Tuning an antibody against the RecG helicase

A tyrosine sits at the end of a strand in RecG, the ATP-dependent DNA helicase of Helicobacter pylori, offering a ring to lean on and a hydroxyl for hydrogen bonds. Around it, charged side chains alternate with greasy ones. This surface is our target, and the binder is an antibody Fv, made of a heavy (VH) and a light (VL) variable domain.

Target sequence: MQETDNLLKTLNVKSLLEALLVYTPKGYKDLNLLERFEIGLSGVLEVDILEKRNYAKVLKIFAYSKRFYKNLELVFFNYSAFHHSQFKTGESLFIYGKLEQSSFNQAYIINTPKI

Starting design: VH: QVQLVQSGAEVKKPGSSVKVSCKASGGTSNNQRFGWVRQAPGQGLEWVGSVDLLDNDANYARKFQGRVTITADKSSNIAYMELTSLRFEDTAVYYCARFFPDDEDDPHSTFHFGMDVWGQGTTVTVSS VL: QSALTQPPSASGSPGQSVTISCTGTYNDPGMMDFLSWYQQHAGKVPKLMIFEVSKRASGVPDRFSGSKSGNTASLTVSGLQAEDEADYYCSSLVSPKVTIVFGGGTKLTVL

Co-folded model of the target and the binder:
């Protein structure tokens, strides 16, 4: 049990089932996992939800990647109450999107990530 | 100007529950999170948890998980913290606090992780 | 097992500078970007002094400054004055379940 938990932390996943879904043999590169924290790359990323805020017509989700030790903002321009309910502070989830950097505040962002 | 006014002091027996309220006045932001911090006599500050005013998204410190419920009533602008199964060591002053305001009308605005307005504190005493 | 470690006390004479450290024990250096400092005089409510490592809260004198190197944040109080005698707490977000934690506090004495 303890050894399994340590392995899951090393692989940055919550469970063995998630590990199988993320790190399957053959075709691993085709799973679109974000390989590096580098502007312009796209991929799947697990994030911890820090906070959520509405700004005019924008929903921002403040998130943290434990795998990369990086904070980022998930930005939604056409959001609904469903999006707001999907993000619970203190919870983790997997997203897919392209890593960008805001020219306004230099934050790392992912615009309209898929869940 | 935002002010946080908390409910009055409480004396409780072990095993009972307490519910502390925190009313915010002077603000009308939908982007409001309330935090709860306690301080036992002669001790430091201890995080209890927080709640988002809009949808009651609550987050609890691990120590209190299962014994605390933090809620908010958007219509009255009141946050609540309820602590159950009280123990002698739960004797403390319980503070509510507001996280930094942001500009809801600016799409480039951001959240700041700091509690800039604090309530006066509510003393909860657990004694037999 | 606090995730933020502070010295229990610090002291300095009027006019001197004092630095109070806050070290994260968990391996979350990005979370330390959210570190804040609170001042609490005896019998008073806490007051936010510094947020996001180095940003001063409104009304806080510029003799209070914050910095971070790696996993250690520092609060520096320069030009020490008698009214700076108080307890100082650092606070930050921590993992794995995202939550806020306070350091144990540092009692600053002005000699």
């Amino acid at each position: 049990m303890q050894e399994t938990d340590n392995l899951l932390k090393t692989l940055n996943v919550k469970s063995l089932l998630e590990a199988l879904l993320v790190y399957t043999p053959k075709g691993y590169k085709d799973l679109n996992l974000l390989e590096r924290f580098e502007i312009g790359l796209s991929g799947v990323l697990e994030v911890d939800i820090l906070e959520k805020r509405n700004y005019a017509k924008v929903l921002k989700i403040f998130a943290y990647s434990k795998r990369f030790y990086k904070n980022l903002e998930l930005v939604f321009f056409n959001y609904s109450a469903f999006h707001h309910s999907q993000f619970k502070t203190g919870e983790s989830l997997f997203i897919y999107g392209k890593l960008e950097q805001s020219s306004f505040n230099q934050a790392y962002i992912i615009n309209t990530p898929k869940i | 100007q935002v002010q946080l006014v908390q409910s009055g002091a409480e004396v409780k027996k072990p095993g009972s529950s307490v519910k502390v309220s925190c009313k915010a006045s002077g603000g009308t932001s939908n982007n409001q999170r309330f935090g709860w911090v306690r301080q036992a006599p002669g001790q430091g500050l201890e995080w209890v948890g927080s709640v988002d005013l809009l949808d009651n998204d609550a987050n609890y410190a691990r120590k209190f998980q299962g014994r605390v419920t933090i809620t908010a009533d958007k219509s009255s602008n009141i946050a609540y913290m309820e602590l159950t199964s009280l123990r002698f060591e739960d004797t403390a002053v319980y503070y509510c606090a507001r996280f930094f305001p942001d500009d809801e009308d600016d799409p480039h605005s951001t959240f700041h992780f700091g509690m800039d307005v604090w309530g006066q504190g509510t003393t909860v005493t657990v004694s037999s | 097992q606090s995730a933020l470690t502070q010295p229990p006390s610090a002291s300095g004479s009027p006019g001197q500078s004092v630095t109070i450290s806050c070290t994260g024990t968990y391996n979350d250096p990005g979370m330390m970007d959210f570190l804040s400092w609170y001042q609490q005089h005896a019998g008073k409510v806490p007051k936010l002094m510094i947020f996001e490592v180095s940003k001063r809260a409104s009304g806080v004198p510029d003799r209070f400054s914050g910095s971070k190197s790696g996993n250690t944040a520092s609060l520096t109080v320069s030009g020490l004055q008698a009214e700076d005698e108080a307890d100082y707490y650092c606070s930050s977000l921590v993992s794995p379940k995202v939550t806020i934690v306070f350091g144990g506090g540092t009692k600053l004495t002005v000699l």

Every structure and effect described here comes from computer prediction, and none has been confirmed by experiment. Binder residues carry a VH or VL label, and unlabelled residues belong to RecG. Numbering runs sequentially along each chain and follows no antibody scheme.

At the start, the binder's CDR-H3 loop covers that tyrosine, Tyr55, along with Arg53 and Phe62. CDR-H1 and CDR-H2 make salt bridges to Glu51 and Lys52, while VL lies over Leu50, Tyr64 and Tyr69. Each mutant is built from, and compared with, the working design, meaning the best one so far.

With VH His108Asp, VH Thr110Ser and VL Pro96Asp, the binder is predicted to bind far less readily. In CDR-H3, VH Asp108 still rests against Phe104, but VH Ser110 gives up the threonine's packing on Phe62 and its backbone hydrogen bond to Tyr55. VL position 96 makes no steady contact either way. The missing methyl group may loosen the loop, though no single mutation can be blamed. All three are dropped.

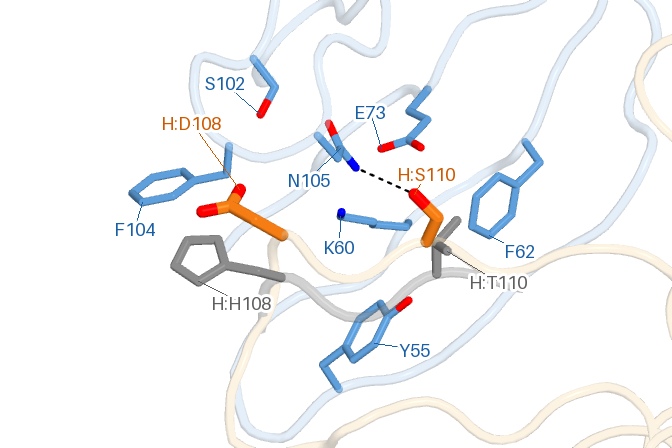
VH His108Asp and VH Thr110Ser near Tyr55, Phe62 and Phe104, with old side chains in gray, new ones in orange and target residues in blue. Throughout, dashed lines are the polar contacts of just the one model drawn; the text counts only contacts that most of the models share.

The mutant combining VH Asp57His, VH Asp102Thr and VL Ser95Lys is expected to bind about as strongly, and is set aside. Removing the aspartates costs salt bridges to Lys52 and Arg53, while the lysine in CDR-L3 makes a new one with Asp48. Gains and losses may simply cancel.

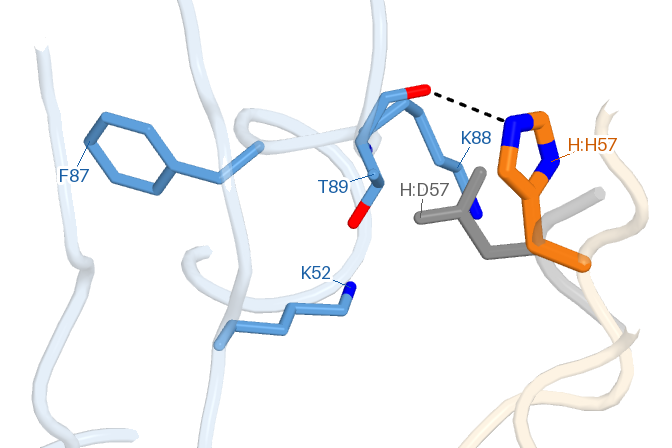
VH Asp57His beside Lys52, Lys88 and Thr89.

After VL Phe34Leu, the predicted affinity is higher, and this becomes the working design. The phenylalanine in CDR-L1 lies against Leu50 and Asn71, which the smaller leucine only grazes. Elsewhere, VL Ser95 gains a hydrogen bond to Lys66, and VH Asp102 loses its salt bridge to Arg53. Less bulk may let VL settle more comfortably, but the contacts offer no clear explanation.

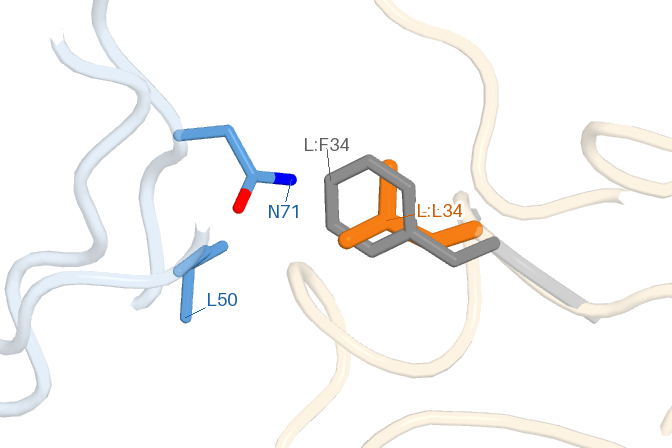
VL Phe34Leu with Leu50 and Asn71.

Given VH Phe111Ala, the modelled binder takes hold less readily. The ring in CDR-H3 spans Glu51, Arg53 and Phe62, whereas alanine reaches only Phe62, and the salt bridge from VH Arg33 to Glu51 also disappears. Charged side chains have greasy stems, and covering them probably takes a broad residue. The phenylalanine stays.

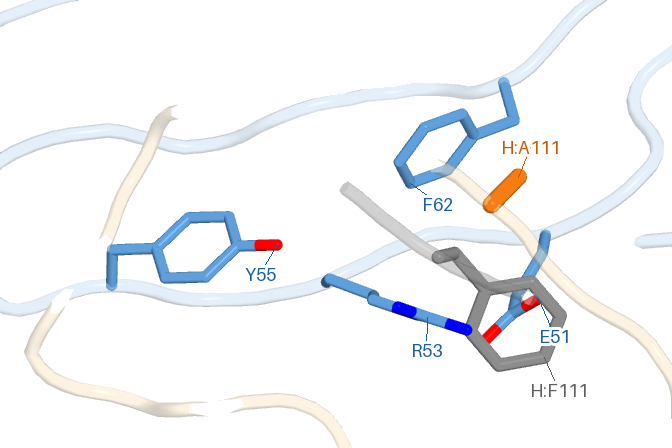
VH Phe111Ala among Glu51, Arg53, Tyr55 and Phe62.

The mutant with VH Thr110Leu, VL Gly30Ser and VL Leu34Ser is predicted to bind far less strongly, and is discarded. VH Thr110 has been packing against Phe62 and hydrogen bonding to Glu73. Leucine, which has no hydroxyl, does neither and meets Asn105 instead. In CDR-L1, VL Ser30 loses the glycine's backbone bond to Asn71, and VL Ser34 falls out of contact. Any of these losses could contribute.

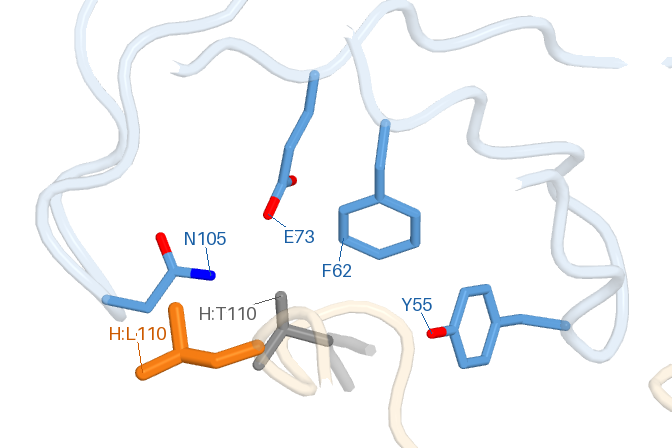
VH Thr110Leu near Phe62, Glu73 and Asn105.

After VH Asp102Pro, the computed affinity is lower, so the aspartate remains. Proline sits against Arg53 and Tyr55 but cannot reproduce the aspartate's hydrogen bond to the tyrosine. VH Ser109 also slips off Tyr55, which suggests that the rigid proline disturbs more of CDR-H3 than its own position.

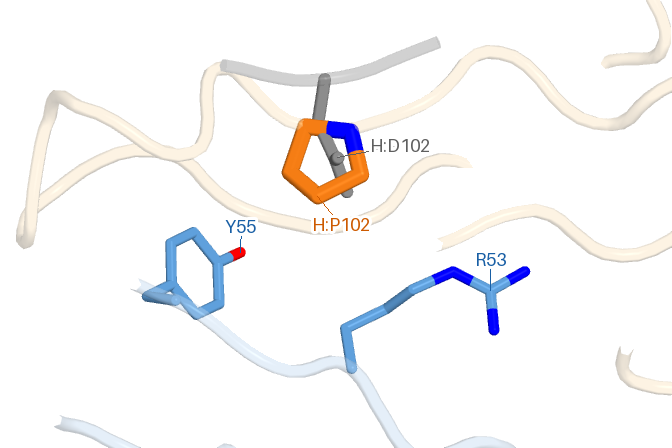
VH Asp102Pro with Arg53 and Tyr55.

Carrying VL Leu93Arg, the binder is expected to bind much as before, and the working design is unchanged. The leucine in CDR-L3 presses on Leu50, while arginine just brushes Leu50 and Glu51. There may be compensation nearby, since VL Met31 now reaches Leu50 and VH Asp102 regains its salt bridge to Arg53.

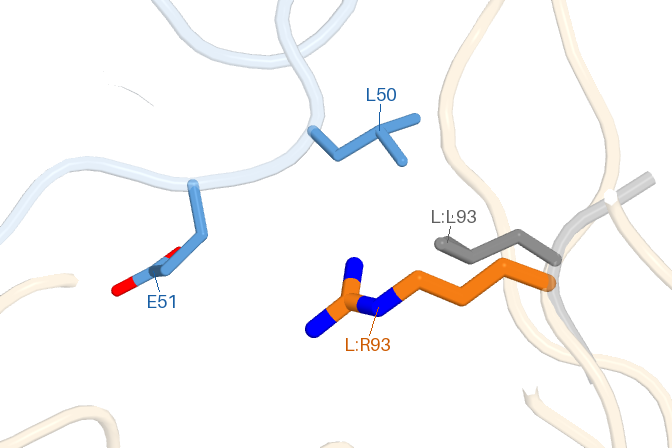
VL Leu93Arg near Leu50 and Glu51.

The VH Asn31Ser mutant is modelled as binding about as strongly, and is not kept. The asparagine in CDR-H1 both packs against and hydrogen bonds with Arg53 and Asn54, while serine retains only a light touch on Arg53. Those contacts seem to add little, perhaps because water can satisfy the same polar groups.

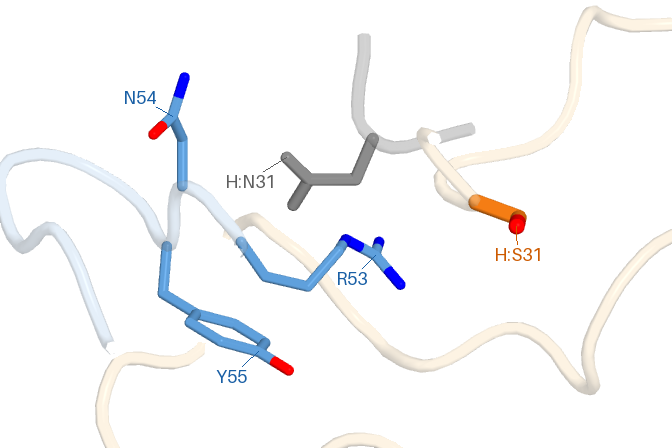
VH Asn31Ser beside Arg53, Asn54 and Tyr55.

After VL Leu93Phe, the predicted affinity rises, and the mutation joins the working design. Both side chains contact Leu50, but the ring plausibly covers it more fully, even as VH Phe113 leaves Leu50 and Glu51. The salt bridge from VH Asp102 to Arg53 returns too. It also returned with arginine here, for no net gain, so the ring is the likelier cause.

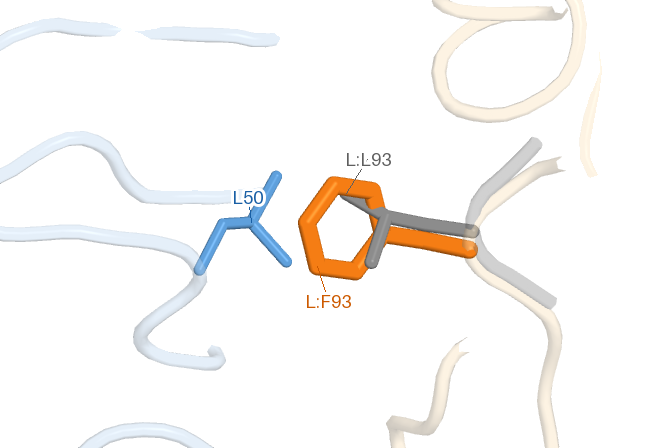
VL Leu93Phe with Leu50.

With VH His112Thr, VL Pro29Gln and VL Met32Leu, the binder is predicted to bind more readily, and all three are carried forward. Only VL position 29 has a steady contact, meeting Tyr69 before and after. The new contacts come from neighbors: VL Tyr26 settles on Tyr69, and the backbones of VL Asn27 and VH His108 bond to Tyr64 and Asn105, respectively. Removing the proline may free CDR-L1 to adjust, but the credit belongs to the set.

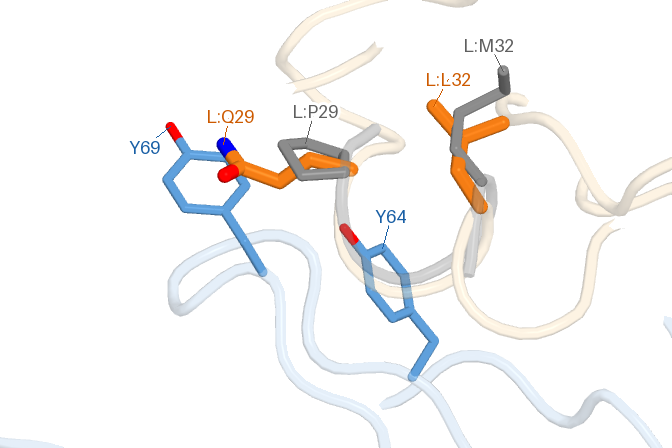
VL Pro29Gln and VL Met32Leu with Tyr64 and Tyr69.

The VH Pro107Val mutant is expected to bind about as strongly, so proline stays. Either residue hydrogen bonds to Lys60 through its backbone, which probably explains why this CDR-H3 position tolerates the swap.

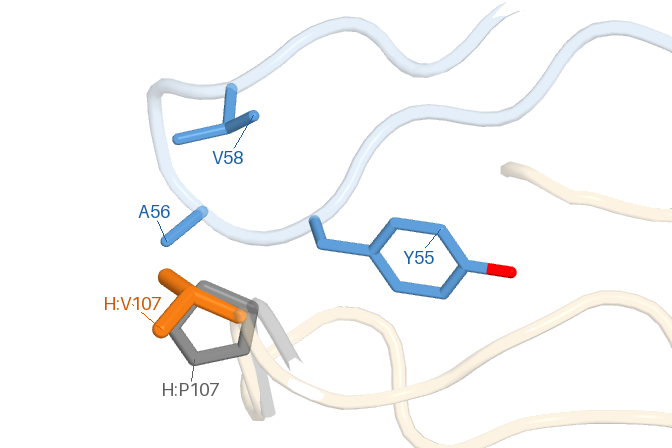
VH Pro107Val near Tyr55, Ala56 and Val58.

After VH Leu53Pro, VH Phe111Thr and VL Leu35Val, the computed affinity is far lower, and the set is dropped. VH Thr111 keeps Phe62 and bonds to Lys60, but abandons Glu51 and Arg53. The whole binder shifts, taking VH Asn31 off Arg53 and Asn54. This echoes the alanine result, although the other two mutations, neither in steady contact with RecG, could distort their loops.

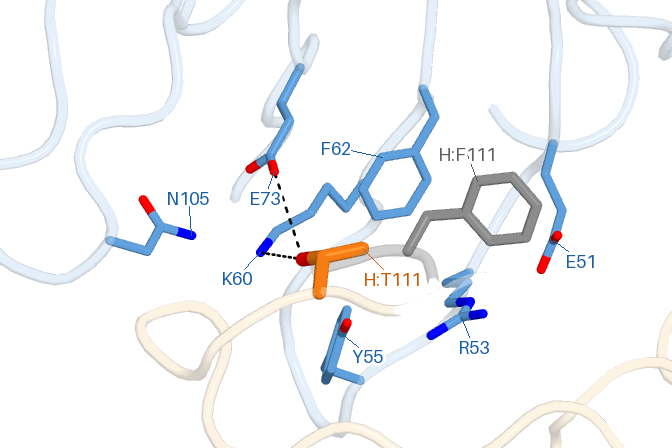
VH Phe111Thr among Glu51, Arg53, Lys60 and Phe62.

Given VH Arg33Gly, VH Asp106Thr and VL Asp33Leu, the binder is predicted to bind far less readily, and the working design stands. This mutant cannot be placed reliably on RecG, so its contacts are unknown. Beforehand, the two aspartates only skim Tyr55 and Asn71, while VH Arg33 forms a salt bridge with Glu51. That makes the arginine the leading suspect, though it is never mutated alone.

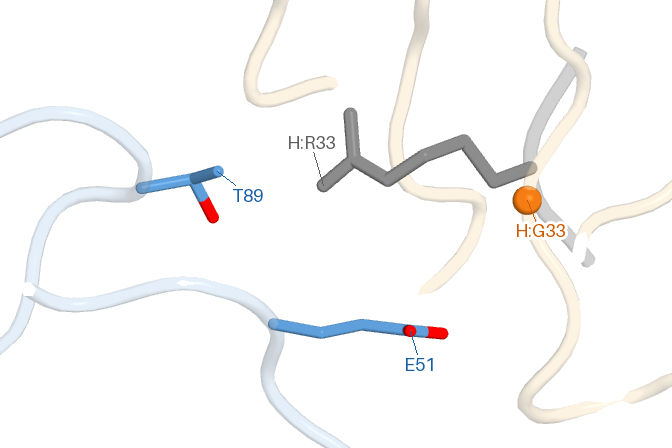
VH Arg33Gly with Glu51 and Thr89.

The VH Asn31Leu mutant is modelled as binding about as strongly, and is passed over. Leucine makes no lasting contact, but its neighbor VH Gln32 takes over the packing on Arg53 and the bond to the Asn54 backbone. As with serine, the asparagine looks replaceable.

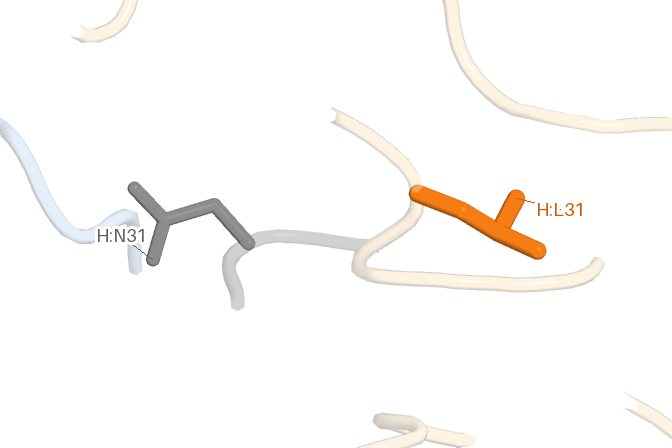
VH Asn31Leu, with the old binder laid onto the new pose and no target residue near enough to draw.

After VL Gly30Arg, the predicted affinity is far lower, so glycine is retained. Its backbone bonds to both Tyr64 and Asn71, and arginine keeps only the Asn71 bond. The long side chain lands on Tyr69, which VL Tyr26 and VL Gln29 no longer cover, and brings a positive charge close to Lys70. Crowding and repulsion probably both play a part.

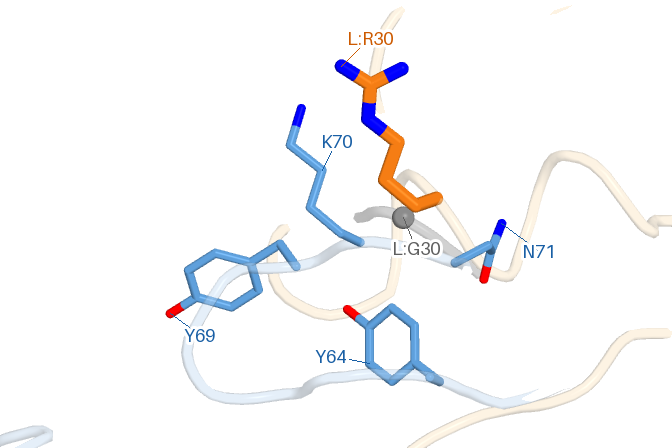
VL Gly30Arg among Tyr64, Tyr69, Lys70 and Asn71.

The best design overall carries VH His112Thr together with VL Pro29Gln, VL Met32Leu, VL Phe34Leu and VL Leu93Phe. It is predicted to bind far better than the starting design, and its interface is modelled with confidence.

Final design: VH: QVQLVQSGAEVKKPGSSVKVSCKASGGTSNNQRFGWVRQAPGQGLEWVGSVDLLDNDANYARKFQGRVTITADKSSNIAYMELTSLRFEDTAVYYCARFFPDDEDDPHSTFTFGMDVWGQGTTVTVSS VL: QSALTQPPSASGSPGQSVTISCTGTYNDQGMLDLLSWYQQHAGKVPKLMIFEVSKRASGVPDRFSGSKSGNTASLTVSGLQAEDEADYYCSSFVSPKVTIVFGGGTKLTVL

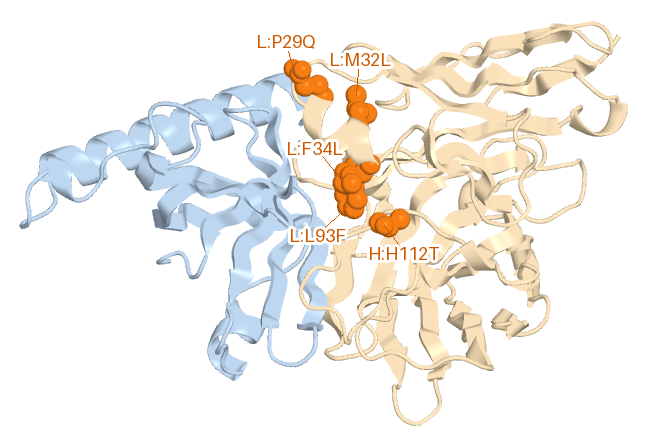
The whole final complex, with RecG in pale blue, the binder in pale orange and side chains that differ from the start as orange spheres.

On the VH side, the predictions favor a broad aromatic at position 111, lying across Glu51, Arg53 and Phe62, with polar partners around it. VH Asp102 suits Arg53 and Tyr55. On evidence from combined mutations only, VH Arg33 is worth keeping opposite Glu51, as is the small, hydroxyl-bearing VH Thr110 near Glu73. VH positions 31 and 107 appear more forgiving.

On the VL side, they favor an aromatic at position 93 over Leu50, a medium-sized hydrophobic residue at 34, and a glycine at 30 that lets CDR-L1 lie close to Tyr64, Tyr69 and Asn71. They argue against shrinking VH Phe111, putting proline at VH position 102, and pushing a bulky positive side chain toward the target's Lys70.